The target is a head decoration protein from Rhodomicrobium.

Target sequence: MTVFHEGRHPGAYIVGEVEYLSRETVTFASGAVVEPGTVVARVTASEKYVPLDPSKNDGSQTADGISFGHVDASAADAVGVITERLTAVSAAELLWPAGITEAQKTAALTALRAKHIKAR

Starting nanobody, numbered sequentially along the chain: QVQLVESGGGSVQAGGSLRLSCAASGQTFSDLISGWFRQAPGKEREGVAALAGDDGRAYYADSVKGRFTVSLDNAKNTVYLQMNSLKPEDTALYYCAAVIELDDGRSTDNIFQYWGQGTQVTVSA

This is the structural model for those sequences.
């Protein structure tokens, strides 16, 4: 018998968006596999995207978007799509880094709200 | 409920400027997310710019950043699209659009509910 598990669906966190303006195509930096709904940040120097990491000081500590789909950047940089602005999202569908505190989530949600990404 | 009327389209040569206007009735733009869209013949309609009325933030497609500017005149309940350094590829029918709430729970594909009839912009080489 085979147990079949369905993965996360692209854009499942999206409650509403602005067609053609809310999403961006970006480069994800090598080093991670990114699941749909992962809160992501932009590394200032490289302008590449990584999962949010509040412990950093290179830009990775500041939320800048949410991954739309699955992005396999484990071995090399990879192109992916993010929600970058003007979107209502389901808070329950967002993925956070391990060990994130409630204060750090609040800071990240505040950063996203400044881009009119509103979690509910 | 919300009616949108565009104006200000026309013909210009490359490098020129135009300002489009979108007047609203039935709702105040300060309570709306508004946007400008364009469609050239045979192409998909694309988003150009958006303005959040609650805090005045503007957003732009990469193809127009640095050349186009949106603004709001609350007294006239009118949003503007200032288009500078126009290129032939900016030629299109331009639409004003609006939505009341991003998070009403019922949005699906395109959450923009209200649309104007469009105003033509033609840019000659």
């Amino acid at each position: 018998m085979t147990v079949f598990h369905e993965g996360r669906h692209p854009g499942a966190y999206i409650v509403g968006e602005v067609e053609y303006l809310s999403r961006e195509t970006v480069t994800f930096a090598s080093g991670a596999v990114v699941e749909p709904g992962t809160v992501v940040a932009r590394v200032t120097a490289s302008e590449k995207y990584v999962p949010l990491d509040p412990s950093k000081n290179d830009g990775s500590q500041t939320a800048d978007g949410i991954s739309f789909g699955h992005v396999d950047a484990s071995a090399a940089d990879a192109v992916g799509v993010i929600t970058e602005r003007l979107t209502a999202v389901s808070a329950a569908e967002l993925l956070w880094p391990a060990g994130i505190t409630e204060a750090q989530k609040t800071a990240a949600l505040t950063a996203l709200r400044a881009k009119h990404i509103k979690a509910r | 409920q919300v009616q949108l009327v565009e104006s200000g389209g026309g013909s210009v040569q490359a490098g020129g400027s135009l300002r489009l206007s979108c007047a609203a009735s039935g709702q105040t733009f300060s309570d709306l997310i508004s946007g400008w869209f364009r469609q050239a013949p045979g192409k998909e309609r694309e988003g150009v710019a958006a303005l959040a009325g609650d805090d005045g933030r503007a957003y732009y497609a990469d193809s127009v950043k640095g050349r186009f500017t949106v603004s709001l005149d609350n007294a006239k309940n009118t949003v503007y699209l200032q288009m500078n350094s126009l290129k032939p590829e900016d030629t299109a029918l331009y639409y004003c659009a609006a939505v009341i709430e991003l998070d009403d729970g019922r949005s699906t594909d395109n959450i923009f509910q209200y649309w104007g009839q469009g105003t033509q912009v033609t840019v000659s080489a």

Every structure and binding change here is computed by a model, and none is measured.

## Design 1

Do R57K in CDR2 and I111E in CDR3 tend to improve or spoil binding?

They are predicted to do neither, so the starting nanobody remains the parent. Lysine, positive like arginine, keeps the hydrogen bond to the backbone of target A114 and the packing on H116. E111 loses isoleucine's packing on target G16, E17 and V18; the contacts don't explain why no cost appears.

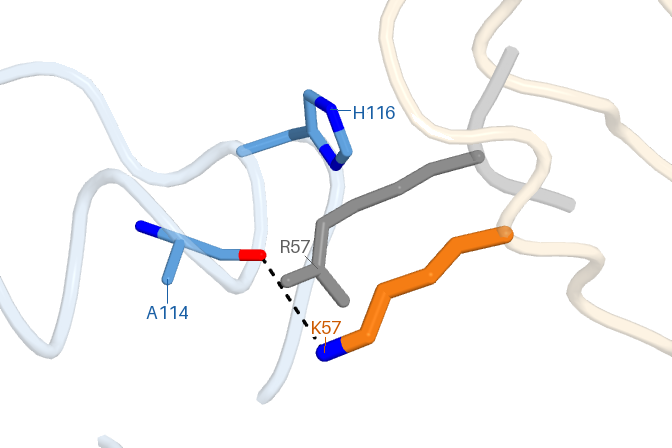
R57K beside target A114 and H116, with the old side chain gray, the new one orange and target residues blue. The close-ups each come from a single predicted structure, whose polar contacts are dashed; some don't hold up in repeat predictions, and the text doesn't count them.

## Design 2

Is there any binding benefit from T108I and D109R in CDR3?

Yes, a predicted benefit, and this design becomes the parent. Neither original residue holds a steady contact. Now I108 forms a backbone-to-backbone hydrogen bond with target E17, and R109 a salt bridge with E19. Swapping negative for positive plausibly suits this acidic stretch, though neither edit is tried alone.

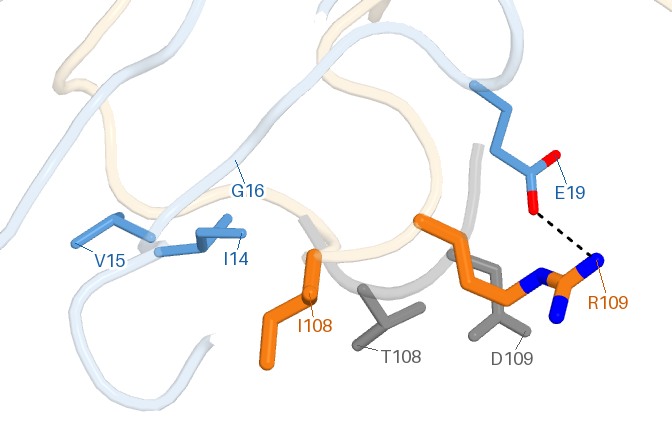
T108I and D109R near target I14, V15, G16 and E19.

## Design 3

Would D54Y in CDR2 with I111Q in CDR3 bind better or worse than the parent?

Far worse, the model predicts, and it cannot place the binder reliably. In the parent, D54 hydrogen-bonds to target H116, while I111 packs on G16 to V18 and pairs backbones with E17. A bulky ring or a polar glutamine could upset these contacts.

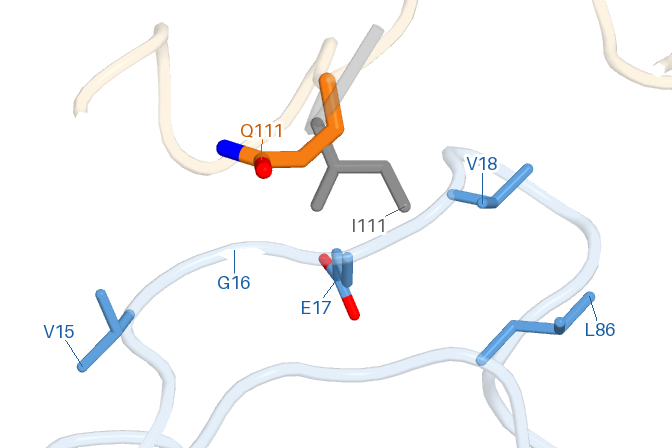
I111Q beside target V15 to V18 and L86.

## Design 4

How do A50N and D54E in CDR2 compare with the parent?

They are expected to underperform it by far, with no dependable binding arrangement. The parent's A50 just grazes target L21 and L86, and D54 hydrogen-bonds to H116. A larger, polar asparagine may fit poorly beside two leucines, but this pair cannot separate the edits.

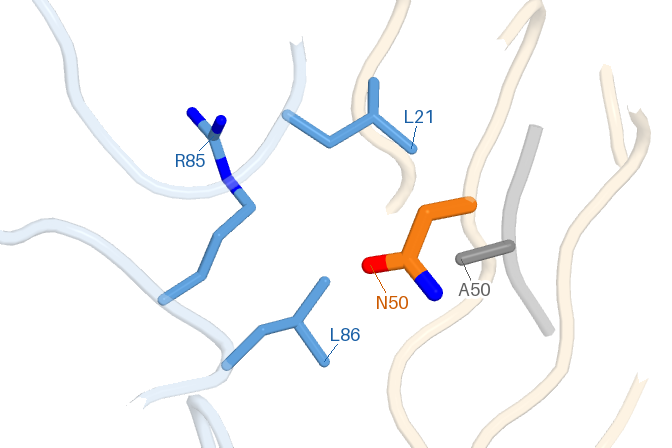
A50N near target L21, R85 and L86.

## Design 5

Does L102K in CDR3 tend to improve or spoil binding?

It is predicted to spoil it, and the parent stays. Leucine packs against target A88 and K118, whereas lysine finds no lasting contact. The spot seems to suit a hydrophobic side chain, and a positive charge may be unwelcome beside K118.

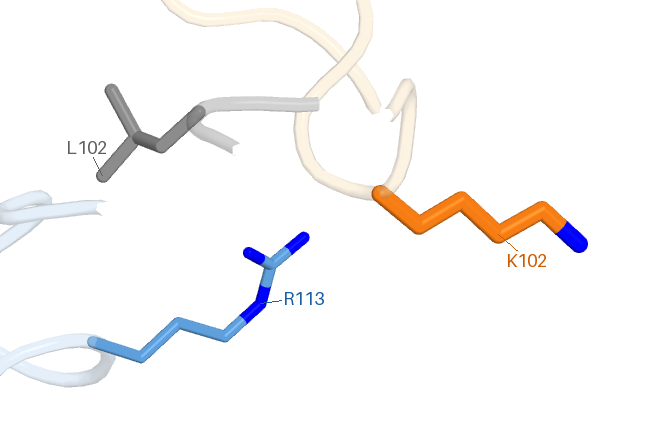
L102K with target R113, the old binder laid onto the new pose.

## Design 6

Do D54E and Y59F in CDR2 bring any benefit?

Yes, a computed gain, and both carry forward. The longer acid at 54 trades a hydrogen bond to target H116 for a salt bridge with R113. Without tyrosine's hydroxyl, F59 packs on target H116 as well as R85 and L86, although binder I33 loses its packing on L86. Since D54E is tolerated here, A50N becomes the likelier culprit in design 4.

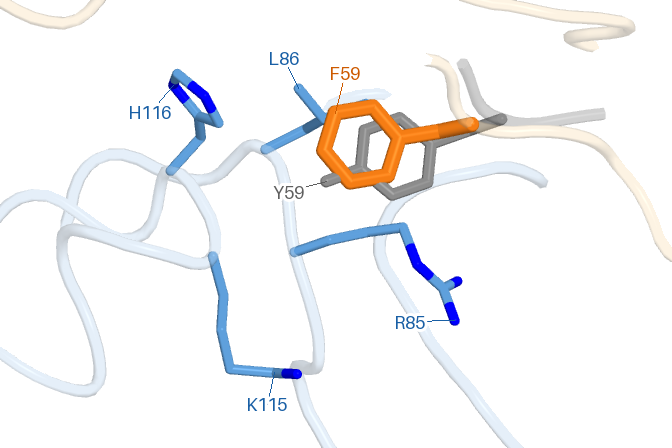
Y59F among target R85, L86, K115 and H116.

## Design 7

Would F59V in CDR2 with N110R in CDR3 bind better or worse?

Far worse in the prediction, which yields no trustworthy complex. The parent's F59 lies against target R85, L86 and H116, while N110 only brushes E17. Valine is probably too small to replace the ring, though the arginine may also contribute.

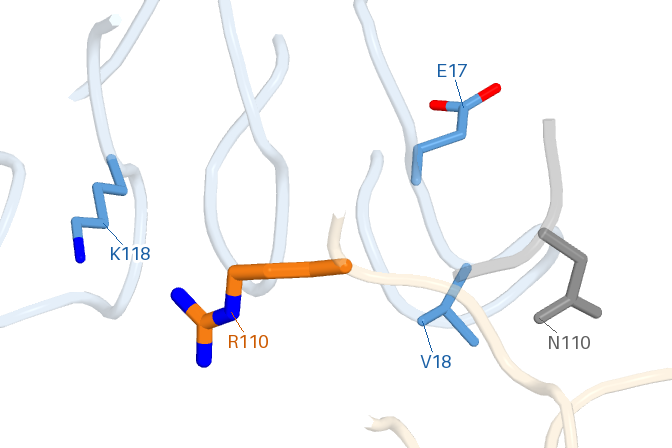
N110R near target E17, V18 and K118, with the variant laid onto the parent's pose.

## Design 8

How do R57I and F59Y in CDR2 affect the binder?

The model has it falling far short of the parent. Isoleucine cannot supply arginine's hydrogen bond to the backbone of target A114. Y59 keeps target R85 and L86 but loses H116, and binder E54 loses its salt bridge with R113. Binder I33 regains target L86, apparently too little compensation.

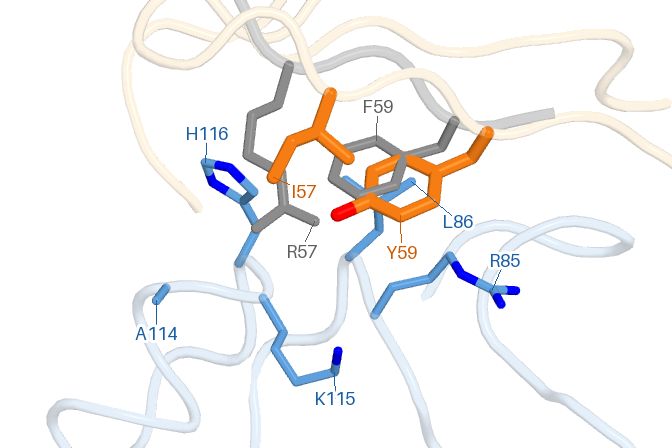
F59Y and R57I with target R85, L86, A114, K115 and H116.

## Design 9

Do L102P and R109P in CDR3 tend to improve or spoil binding?

They are predicted to spoil it badly. Position 102 moves from target L86, T87 and H116 to G16, E17, V18, T87 and A88, while 109 loses its faint touch on E17 and V18. Binder I33, E54 and D55 gain packing, but the salt bridge to target R113 and I111's contact with target G16 disappear. Two rigid prolines may distort the loop.

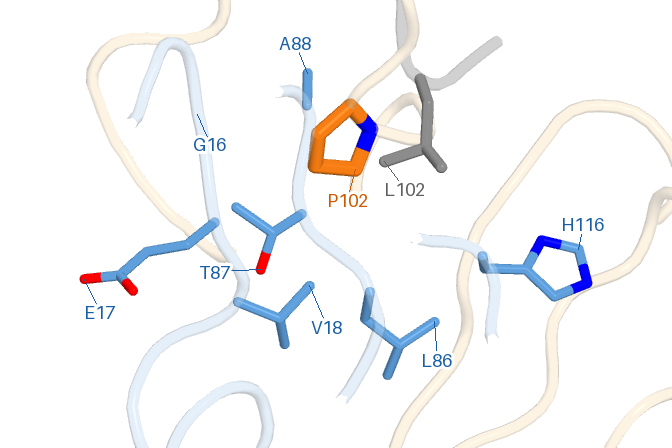
L102P with target G16 to V18, L86 to A88 and H116.

## Design 10

Is there any benefit from I33F in CDR1?

No predicted benefit and no harm, so the parent stays. Isoleucine scarcely reaches target L86, whereas the larger ring packs on L86 and H116. Binder E54 and I108 gain packing too, and D103 trades packing on target K118 for a salt bridge with R120. Extra contacts need not mean a better design.

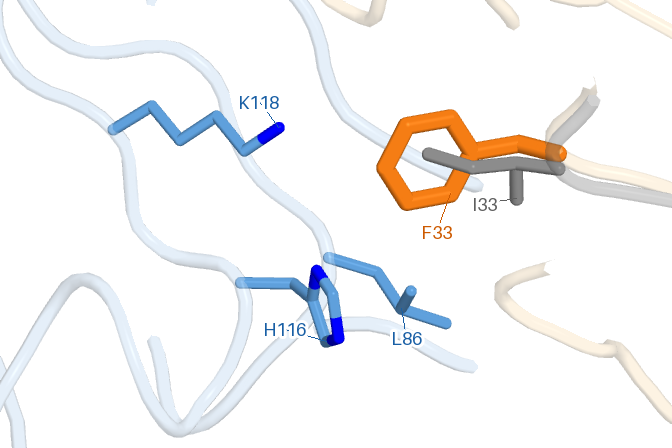
I33F beside target L86, H116 and K118.

## Design 11

Would A52Y in CDR2 with I111Y in CDR3 bind better or worse?

Far worse, according to the model, which settles on no clear placement. In the parent, little A52 packs on target H116, and I111 lies along G16 to V18. Either site may lack room for a tyrosine.

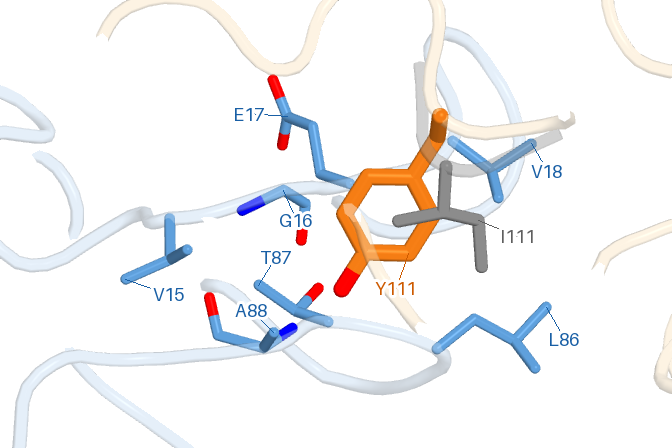
I111Y near target V15 to V18 and L86 to A88, with the variant laid onto the parent's pose.

## Design 12

How does I111R in CDR3 compare with the parent?

It is expected to underperform. Arginine still packs on target G16 and E17 and hydrogen-bonds to E17's backbone, but loses V18 and the backbone-to-backbone pairing. Binder D103 also loses packing on target K118, while E54, D55 and R57 gain it on H116. Isoleucine seems the better fit, although design 1 shows that replacing it is not always costly.

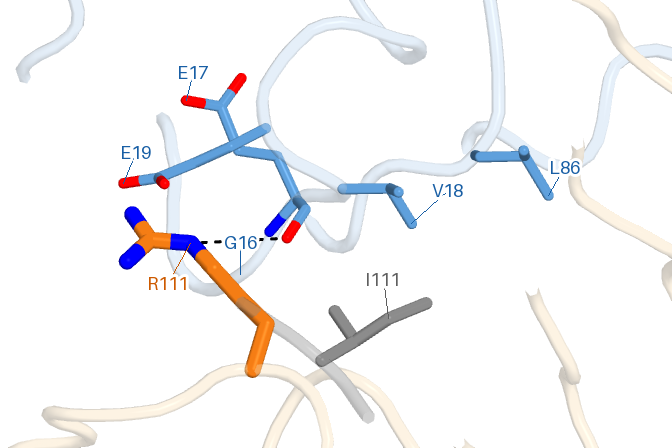
I111R beside target G16 to E19 and L86.

## Design 13

Does F59L in CDR2 tend to improve or spoil binding?

It is predicted to spoil it severely, leaving no credible docked arrangement. Leucine is hydrophobic too, so the parent's contact with target R85, L86 and H116 probably depends on a broad, flat ring. That reading also fits the valine in design 7.

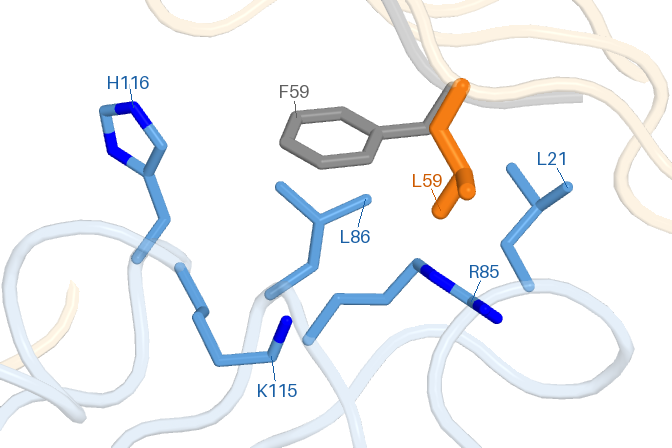
F59L near target L21, R85, L86, K115 and H116, with the variant laid onto the parent's pose.

## Design 14

Does R106Y in CDR3 offer any benefit?

Yes, a predicted one, making this the new parent. Arginine just skims target R120, and tyrosine holds no steady contact, so the gain looks indirect. Binder E54 now packs on target H116, L102 packs on K118, and R109 bridges to E19 again. Binder D62 also no longer sits close to the like-charged target E24. Removing a positive charge near R120 may help.

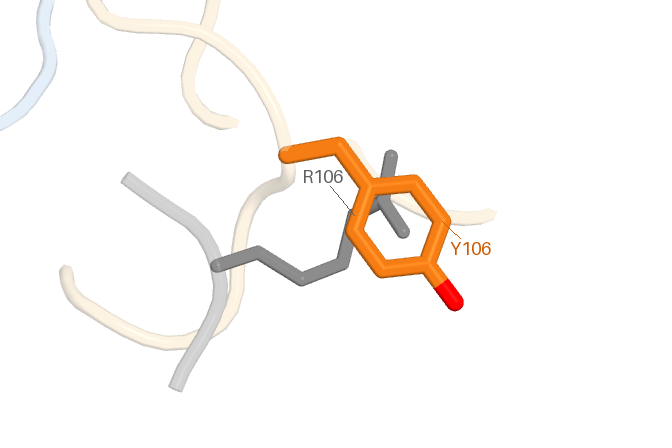
R106Y, with no target residue close enough to draw.

## Design 15

Would D103S in CDR3 bind better or worse?

Worse than the parent, by prediction. Aspartate packs on target K118 and R120 and forms a salt bridge with K118. Serine makes only a backbone hydrogen bond to R120, suggesting that this basic patch favors a negative charge.

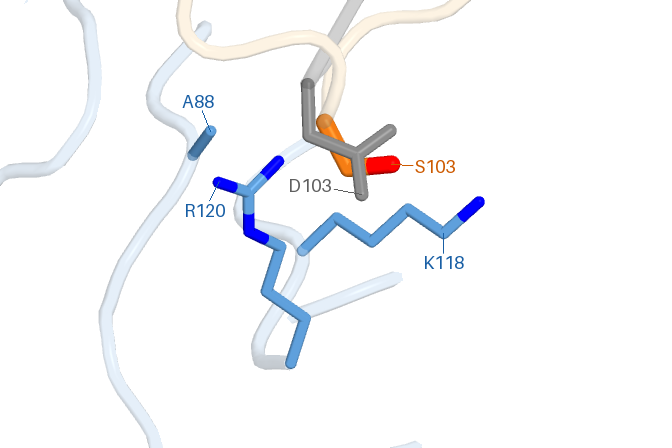
D103S near target A88, K118 and R120.

## Design 16

How do I33F in CDR1 and Q113K in CDR3 affect the binder?

It is expected to outperform the parent, and both edits carry forward. F33 again turns a slight touch on target L86 into packing on L86 and H116, and binder I111 now reaches L86 too. Binder position 113 has no steady contact before or after. I33F alone is neutral in design 10, before R106Y, so the credit cannot be assigned to one edit.

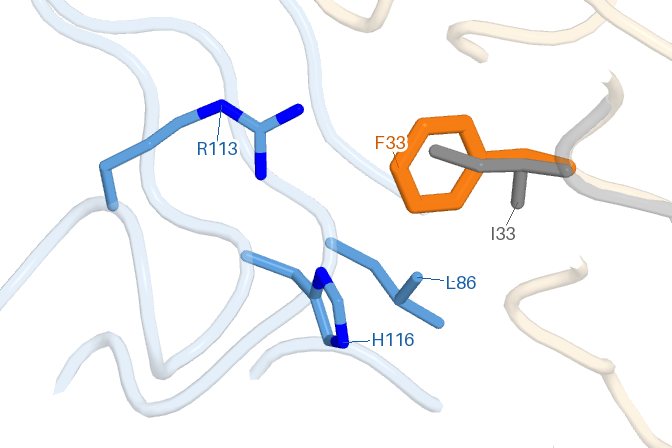
I33F with target L86, R113 and H116.

## Design 17

Do F33L in CDR1 and A50L in CDR2 tend to improve or spoil binding?

They are predicted to spoil it greatly, and the binder's position becomes uncertain. F33L removes the ring resting on target L86 and H116, while A50L adds bulk beside L21 and L86. With design 4, this hints that position 50 has little room, though neither design isolates it.

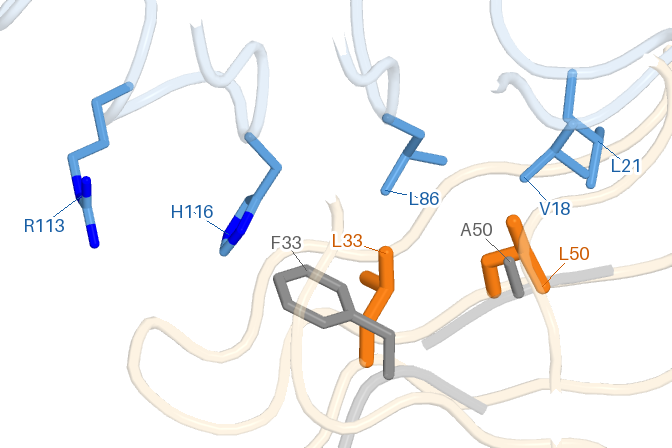
A50L and F33L with target V18, L21, L86, R113 and H116.

## Design 18

Is there any benefit from D103N and F112A in CDR3?

None; the pair is a large predicted liability. Neutral N103 loses the salt bridge with target K118 and all steady contact with K118 and R120, while A112 loses the ring's packing on V18. The binder shifts: F33 and E54 leave target H116, gaining V18 and K118 respectively, and E101 loses its bridge to K118. Losing two anchors plausibly lets it slide.

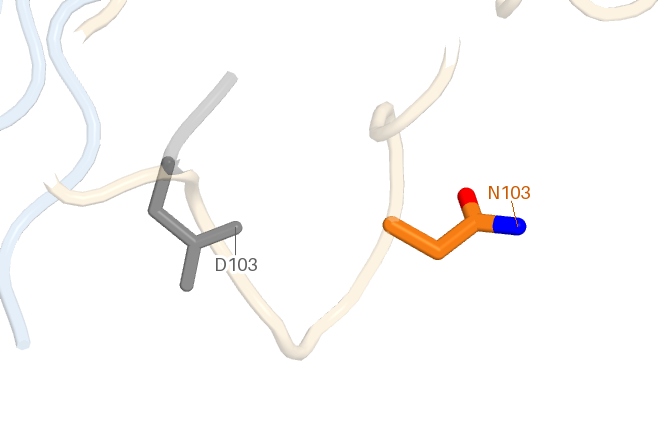
D103N, with the old binder laid onto the new pose and no target residue close enough to draw.

## What the target wants

The best overall is design 16, carrying I33F, D54E, Y59F, R106Y, T108I, D109R and Q113K. It is predicted to bind far better than the start, with a confidently modelled interface.

Final sequence: QVQLVESGGGSVQAGGSLRLSCAASGQTFSDLFSGWFRQAPGKEREGVAALAGEDGRAFYADSVKGRFTVSLDNAKNTVYLQMNSLKPEDTALYYCAAVIELDDGYSIRNIFKYWGQGTQVTVSA

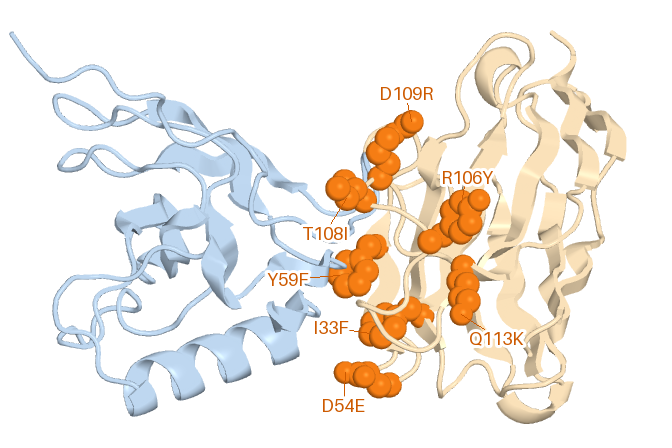
The final complex, with the target pale blue, the binder pale orange and side chains that differ from the start as orange spheres.

The predictions favor hydrophobic packing around target L86 and H116, from phenylalanine at binder 59 and leucine at 102, joined by F33 and a small A52. Along target G16 to V18, they favor I111 and F112, with binder 108, 110 and 111 pairing backbones with E17. Complementary charges complete the fit: binder E54 meets target R113, E101 and D103 meet K118, and R109 meets E19. Away from direct contact, tyrosine is preferred to arginine at binder 106.

The predictions disfavor losing the ring at binder 59, placing lysine at 102 or arginine at 111, and neutralizing 103. On the weaker evidence of paired edits, they also discourage larger residues at 50 and 52, isoleucine at 57, and prolines at 102 and 109.